# Mutating a minibinder against a Linnemannia lipid-recognition protein

An arginine on a loop was the only charged residue at this binding site, set among aromatic, aliphatic and small polar neighbors. The target was an MD-2-related lipid-recognition domain-containing protein from Linnemannia, and the binder was a helical miniprotein of 64 residues. The structures and all effects on binding described here came from computation, not from experiments.

Target sequence: MKFAASIGILASAALSLVSAQGGTYTDLIDYATSSQYHVTSATVSPYPMCINKTACLTLTGTLLEPIIEDSSYTISGRLFNRVGRLVYSDDNIDLCKLLADSGTPCPIAPGPLTLNLCRLVKPNAPPLWAVVWIFAAVNGDGTPIFRLETNGTIVAKTCP

Starting binder: MSEFEKTLEKIKKLPDKEQLKESAKLLAKLAKEGDSEKIKIVNRYFLELINKYPDEFDEVMKEF

The two are predicted to dock like this:
Amino acid sequence: MKFAASIGILASAALSLVSAQGGTYTDLIDYATSSQYHVTSATVSPYPMCINKTACLTLTGTLLEPIIEDSSYTISGRLFNRVGRLVYSDDNIDLCKLLADSGTPCPIAPGPLTLNLCRLVKPNAPPLWAVVWIFAAVNGDGTPIFRLETNGTIVAKTCP
Amino acid sequence: MSEFEKTLEKIKKLPDKEQLKESAKLLAKLAKEGDSEKIKIVNRYFLELINKYPDEFDEVMKEF
């Protein structure tokens, strides 16, 4: 009883400390209600997205179908209040390579799953524009895994 | 009243186009400092300005 309560408290405190560091997006909108990954928590760091800095998407949730080889990940950006006008794209990222590099090689079986997907924000991102960031993954069979958007934020040119 | 709050109050009194310019400059400064909580405050206001003045925003961004 005492041991179990202590473990729970320590786990919560550790997660809070990690998630608070450096600012994060916490209000991502999930647009893929029929996707293979049911997202229960999503954050992106840094806040705001910054040119030449690594951006990391952290997801928790439940995977409904396996993630298989030839899966892809895309980071894109559209202008806030401008539907369909993309101003940033990092397409066809090898999702399974990212997952393998972080210790979770494909194929990934259904069930509870935490994803941490990190990529450098390329220098061609438009500084000071308000951008909606879009994070999407597609399974090796072409079906959607997830699709998430931030609200609009400026793109930082300089950050800590 | 903090220096940040004074700055934001001054911006809110500017003409529409200048509010956009000065909000963007403030966001750039805050991003350099890494003050995510102040960035959230100013960014929310900035998005409201863009929604209210979309044509003026397009003109301001051409000037940078």
């Amino acid at each position: 009883m005492k041991f179990a309560a202590s473990i729970g408290i320590l786990a919560s405190a550790a997660l809070s400390l990690v998630s608070a560091q450096g600012g994060t997006y916490t209000d991502l909108i999930d647009y893929a209600t029929s996707s293979q990954y049911h997202v229960t928590s999503a954050t992106v760091s840094p806040y705001p997205m910054c040119i030449n800095k690594t951006a990391c998407l952290t997801l928790t949730g439940t995977l409904l179908e396996p993630i298989i080889e030839d899966s892809s990940y895309t980071i894109s950006g559209r202008l806030f209040n401008r539907v369909g006008r993309l101003v940033y794209s990092d397409d066809n990222i090898d999702l399974c390579k990212l997952l393998a590099d972080s210790g979770t090689p494909c194929p990934i079986a259904p069930g509870p799953l935490t994803l941490n997907l990190c990529r450098l924000v390329k220098p061609n991102a438009p500084p000071l524009w308000a951008v909606v960031w879009i994070f999407a993954a597609v399974n090796g069979d072409g079906t959607p895994i997830f699709r998430l958007e931030t609200n609009g934020t400026i793109v930082a040119k300089t950050c800590p | 009243m903090s220096e940040f709050e004074k700055t934001l109050e001054k911006i809110k009194k500017l003409p529409d186009k200048e509010q956009l310019k000065e909000s963007a400059k403030l966001l750039a400064k805050l991003a350099k400092e890494g003050d995510s909580e102040k960035i959230k405050i100013v960014n929310r206001y900035f998005l409201e300005l863009i929604n209210k003045y979309p044509d003026e925003f397009d003109e301001v961004m051409k000037e940078f």

In the starting model, the binder's helix 2 lay against target I154 and T158. Helix 3 ran from target Y47 and P48 past G152 to F80 and N81, while helix 4 met target L128, W129 and the arginine, R82. A script chose the mutations, and each design was compared with its parent, the best design up to that point.

## D58K

Swapping aspartate for lysine at binder position 58 was predicted to be very damaging. In the parent, D58 on helix 4 formed a salt bridge with target R82, whereas the mutant could not be placed on the target with confidence. Reversing the charge presumably replaced an attraction with a repulsion. The starting binder remained the parent.

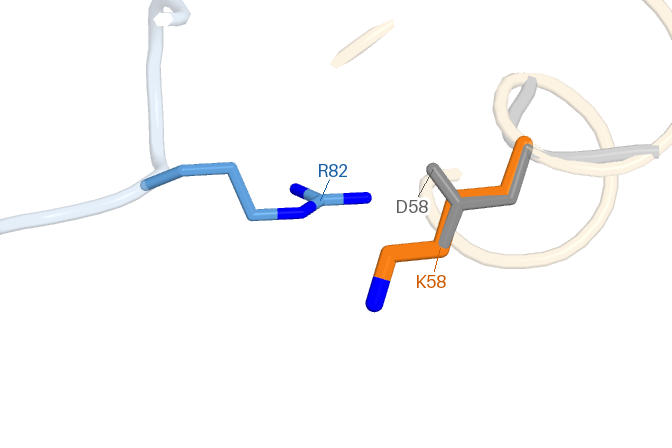
D58K beside target R82, with the variant laid onto the parent's pose; in the close-ups the old side chain is gray, the new one orange and target residues blue. Only one of the repeated predictions is pictured each time, with dashes for its possible hydrogen bonds; the text goes by what most predictions agree on, which may be fewer bonds.

## A31I

Computed binding went down sharply with A31I, and the mutation was dropped. Binder A31, on helix 2, made only glancing contact with target P48, I154, A156, T158, C159 and P160. The isoleucine version had no reliable binding mode. An alanine with light contacts can look like an invitation to add bulk, but this one was probably too hemmed in to become a branched side chain.

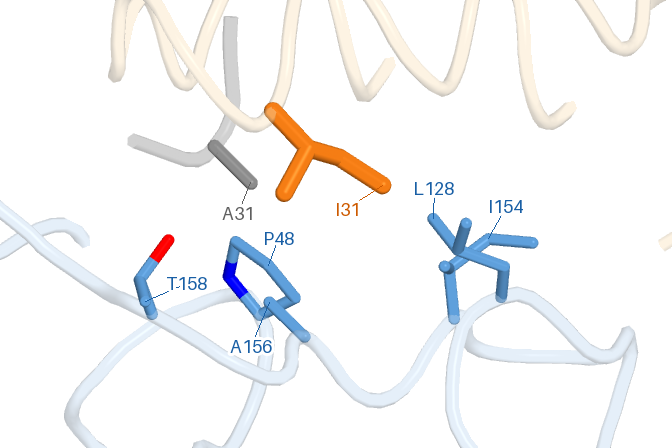
A31I among target P48, L128, I154, A156 and T158.

## S36L

The S36L design ranked far below its parent and was set aside. Binder S36, on helix 3, just brushed target G23 and Y47, and with leucine the modelled complex became uncertain. Leucine may have been too large for the space. Serines near the start of a helix also often stabilize its first turn, so an effect on the binder's own fold was possible too.

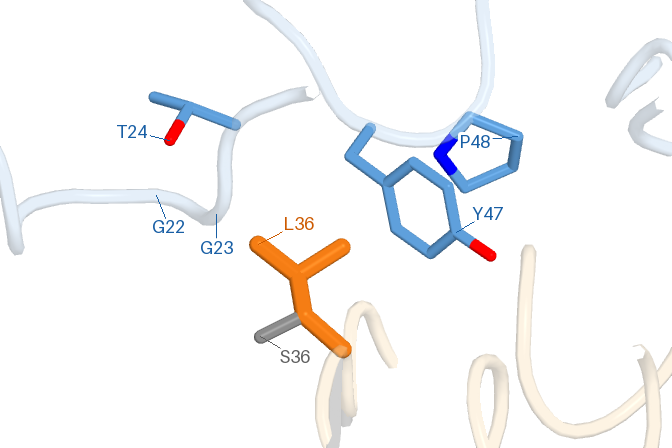
S36L, laid onto the parent's pose, near target G22, G23, T24, Y47 and P48.

## L27I

L27I made a much poorer predicted binder and was not kept. Both leucine and isoleucine at this helix 2 position packed against target I154, and the mutant even gained a hydrogen bond from binder S36 to the backbone of target Y47. The contacts did not explain the loss. One possibility was that isoleucine, which branches closer to the backbone, suited the helix or its packing less well.

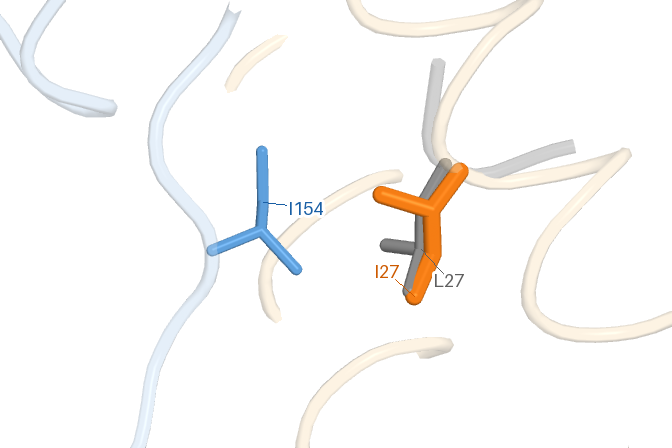
L27I next to target I154.

## K32L

Leucine in place of binder K32 was computed to be strongly unfavorable, leaving the parent unchanged. The lysine, on helix 2, rested against target T158, and the two residues shared a backbone-to-backbone hydrogen bond. No trustworthy complex emerged for the mutant. Leucine has the same backbone groups, so the cause more likely lay in losing a long, flexible side chain with a water-friendly tip.

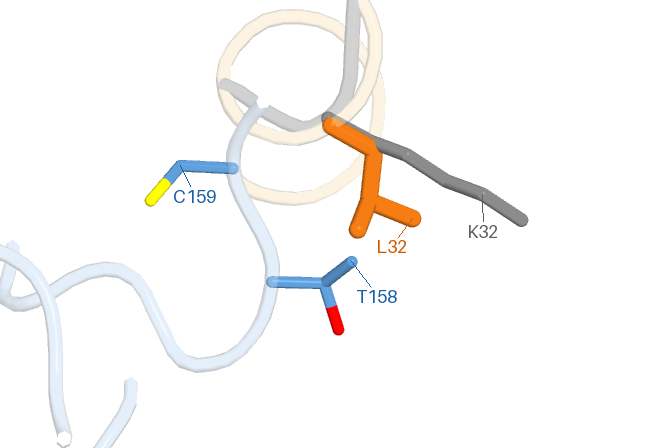
K32L, laid onto the parent's pose, beside target T158 and C159.

## I50L

I50L ranked much lower and was discarded. Binder position 50, on helix 3, lay against target F80 with either side chain, and the mutant added a hydrogen bond between the backbone of binder P54 and target R82. Nothing in these contacts accounted for the drop, although the exact fit against the aromatic ring may have mattered. As with L27I, exchanging isomers was far from a harmless change.

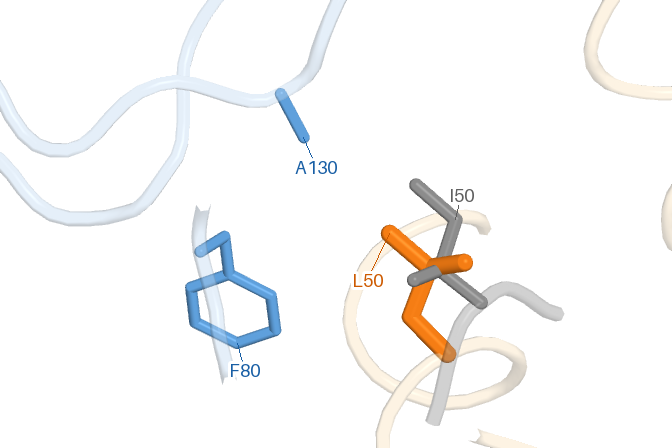
I50L with target F80 and A130.

## F46L

Replacing binder F46 with leucine was predicted to be highly damaging, so the phenylalanine stayed. Its ring extended from helix 3 to pack on target I154, while the leucine design lacked a dependable pose. Leucine preserved the hydrophobic character but was shorter and not flat, which suggested that the position needed the reach or shape of a ring.

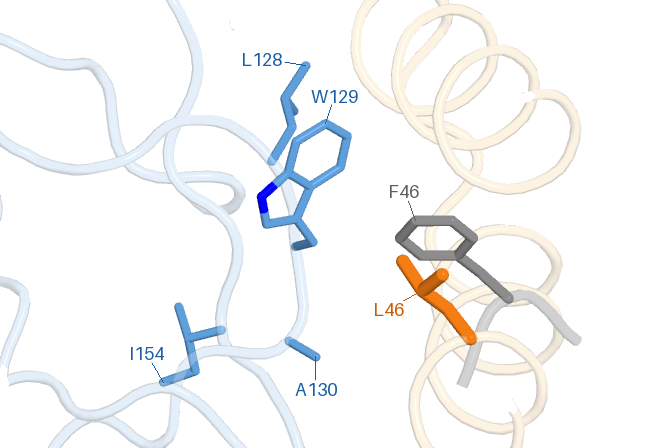
F46L among target L128, W129, A130 and I154.

## F46Y

Tyrosine at the same position was predicted to be advantageous, and F46Y became the new parent. Binder Y46 retained the packing on target I154 and added a hydrogen bond to the backbone of target L128. The likely explanation was that the ring still filled its space while the hydroxyl reached an available polar group. Even a hydrophobic target residue can offer a polar partner through its main chain.

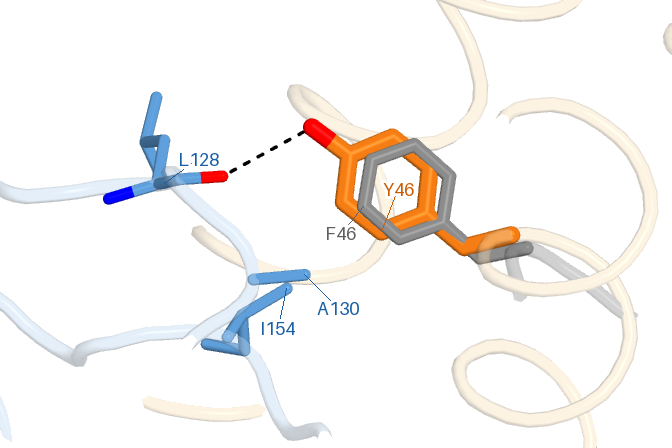
F46Y with target L128, A130 and I154.

## E33G

Computed binding went down when E33G was added to the F46Y parent, and it was not carried forward. Binder position 33, at the end of helix 2, only grazed target P160 before and after, so the contacts gave no clear reason. Glycine makes a backbone more flexible, and it may have loosened the segment that presented neighboring K32 to the target.

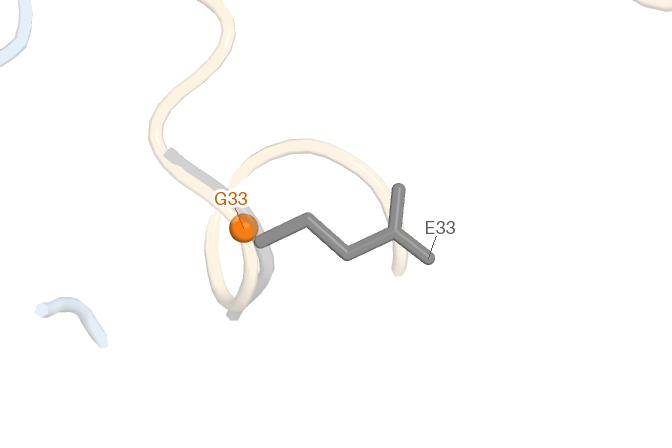
E33G, with no target residue close enough to be drawn.

## D58E with F57

D58E was predicted to be tolerated, ranking about level with the parent, which was retained. Binder E58 preserved the salt bridge to target R82 and also packed on target W129, and binder D55 picked up a salt bridge to R82 as well. Meanwhile, binder N43 lost its packing on target T153 and its hydrogen bond to the I154 backbone, and binder F64 came away from target L128. The gains and losses appeared to cancel.

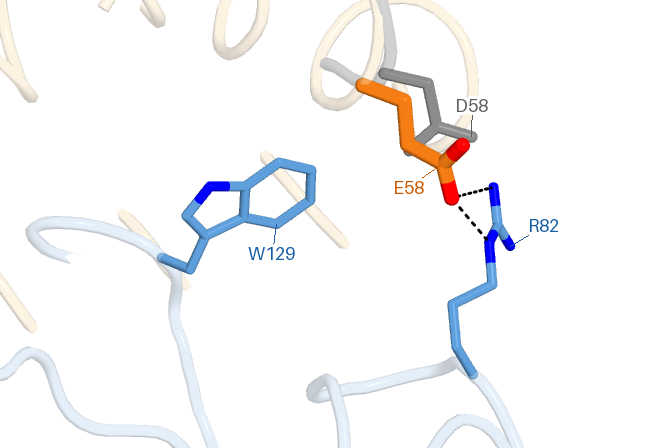
D58E with target R82 and W129.

## Y46N

With asparagine at binder position 46, the design ranked far lower, and tyrosine was kept. Y46 had packed on target I154 and hydrogen bonded to the L128 backbone, but N46 yielded no convincing complex. Asparagine can form hydrogen bonds, yet it was probably too short and polar to do either job. Together, the variants at this position suggested that the ring came first and the hydroxyl was a bonus.

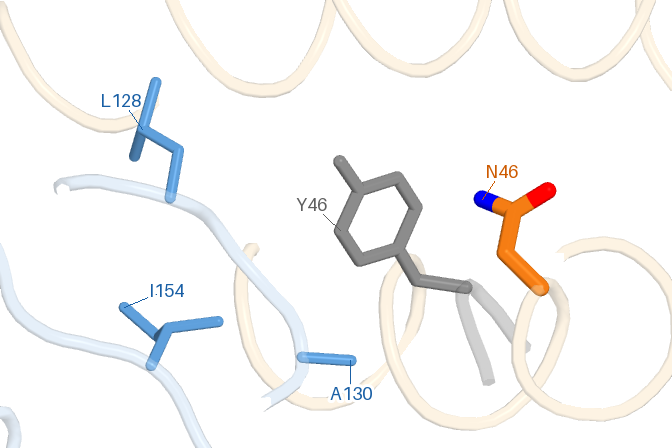
Y46N near target L128, A130 and I154.

## F57H

F57H gave a better predicted binder and joined F46Y in the parent. Binder F57, on helix 4, had packed against target W129. Histidine maintained that contact and added a hydrogen bond to target R82, while the backbone of binder I50 gained one to target N81. A ring containing nitrogen seemed well suited to this boundary between a tryptophan and a polar loop, since it could pack on one and bond to the other.

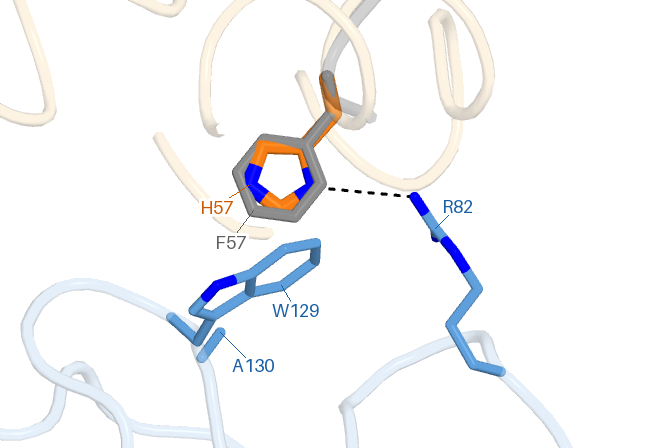
F57H with target R82, W129 and A130.

## D58E with H57

On the parent that now carried H57, D58E was computed to be unfavorable, so aspartate stayed. This time binder E58 packed on target W129 without forming the salt bridge to R82. Hydrogen bonds from binder N51 and the I50 backbone to target N81 disappeared, as did the one from the binder P54 backbone to R82. With histidine also engaging the arginine, the longer acid may no longer have fitted the network. A mutation that was neutral in one background thus carried a predicted cost in another.

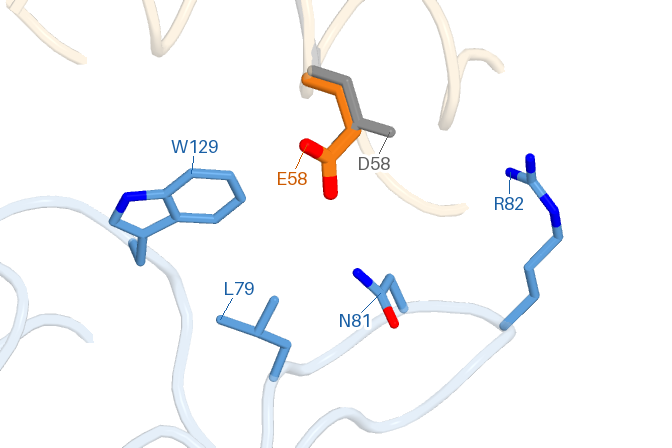
D58E with target L79, N81, R82 and W129.

## A24I

Computed binding went up with A24I, which was carried forward alongside F46Y and F57H. Binder A24, on helix 2, had scarcely reached target L128. Isoleucine packed against it, although binder A28 lost its own contact with that leucine. The larger side chain probably covered the hydrophobic surface more fully. The same substitution had fared very differently at position 31, where the alanine was ringed by target residues and presumably had less room.

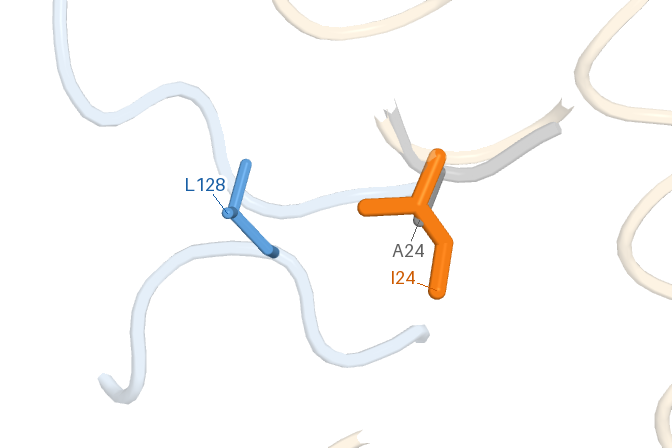
A24I beside target L128.

## P54Y

P54Y was a far poorer predicted binder and was not adopted. Binder P54, on helix 4, had hydrogen bonded to target R82 through its backbone, whereas tyrosine packed against the arginine instead. Binder A28 regained contact with target L128 and binder L47 reached target N151, but the N43 packing on target T153 and the F64 packing on L128 were lost. These scattered changes suggested a shifted interface, perhaps because the rigid proline had helped position helix 4.

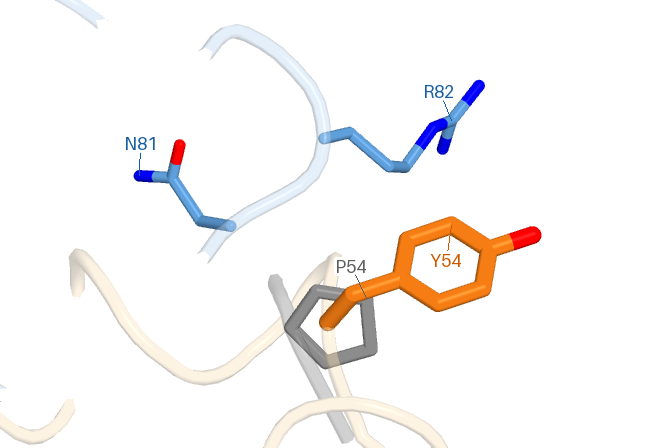
P54Y with target N81 and R82.

## I39L

I39L left predicted binding essentially unchanged, and the parent stood. Either side chain at this helix 3 position packed on target Y47 and P48, and the mutant added a hydrogen bond from binder K40 to the backbone of target T24. This patch appeared less particular about branching than those facing binder positions 27 and 50.

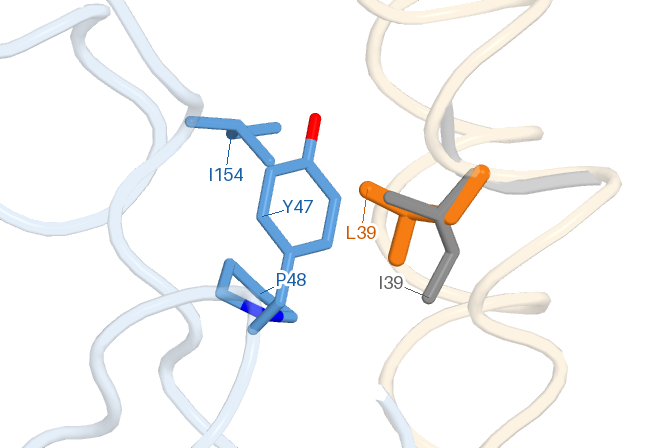
I39L with target Y47, P48 and I154.

## What the predictions favored

The best design carried A24I, F46Y and F57H. It ranked far above the starting binder, and its interface was predicted with confidence.

Final binder: MSEFEKTLEKIKKLPDKEQLKESIKLLAKLAKEGDSEKIKIVNRYYLELINKYPDEHDEVMKEF

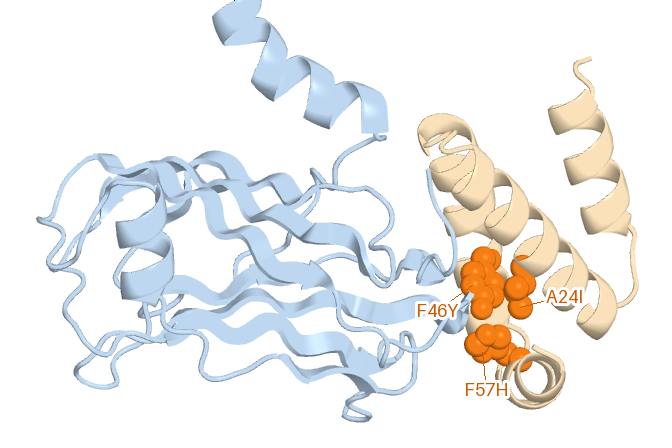
The final complex, with the target pale blue, the binder pale orange and the side chains that differ from the start shown as orange spheres.

Across the hydrophobic part of the site, the predictions favored closely fitted side chains. Target I154 was best met by binder L27 and an aromatic ring at 46, preferably a tyrosine able to reach the L128 backbone. Target L128 suited isoleucine at binder 24, F80 preferred isoleucine to leucine at 50, and Y47 and P48 accepted either at 39. Binder K40, N43, L47, N51, M61 and F64 also contributed modelled contacts, but were never varied.

Around target R82, the predictions favored aspartate at binder 58, proline at 54 and a histidine at 57 that also packed on W129. They disfavored a positive charge at 58, bulky replacements for A31 or S36, leucine for K32, glycine for E33, and loss of the ring at 46. Overall, they pointed to a binder that kept its existing packing, added hydrophobic bulk only where there was room, and used rings that could also form a hydrogen bond.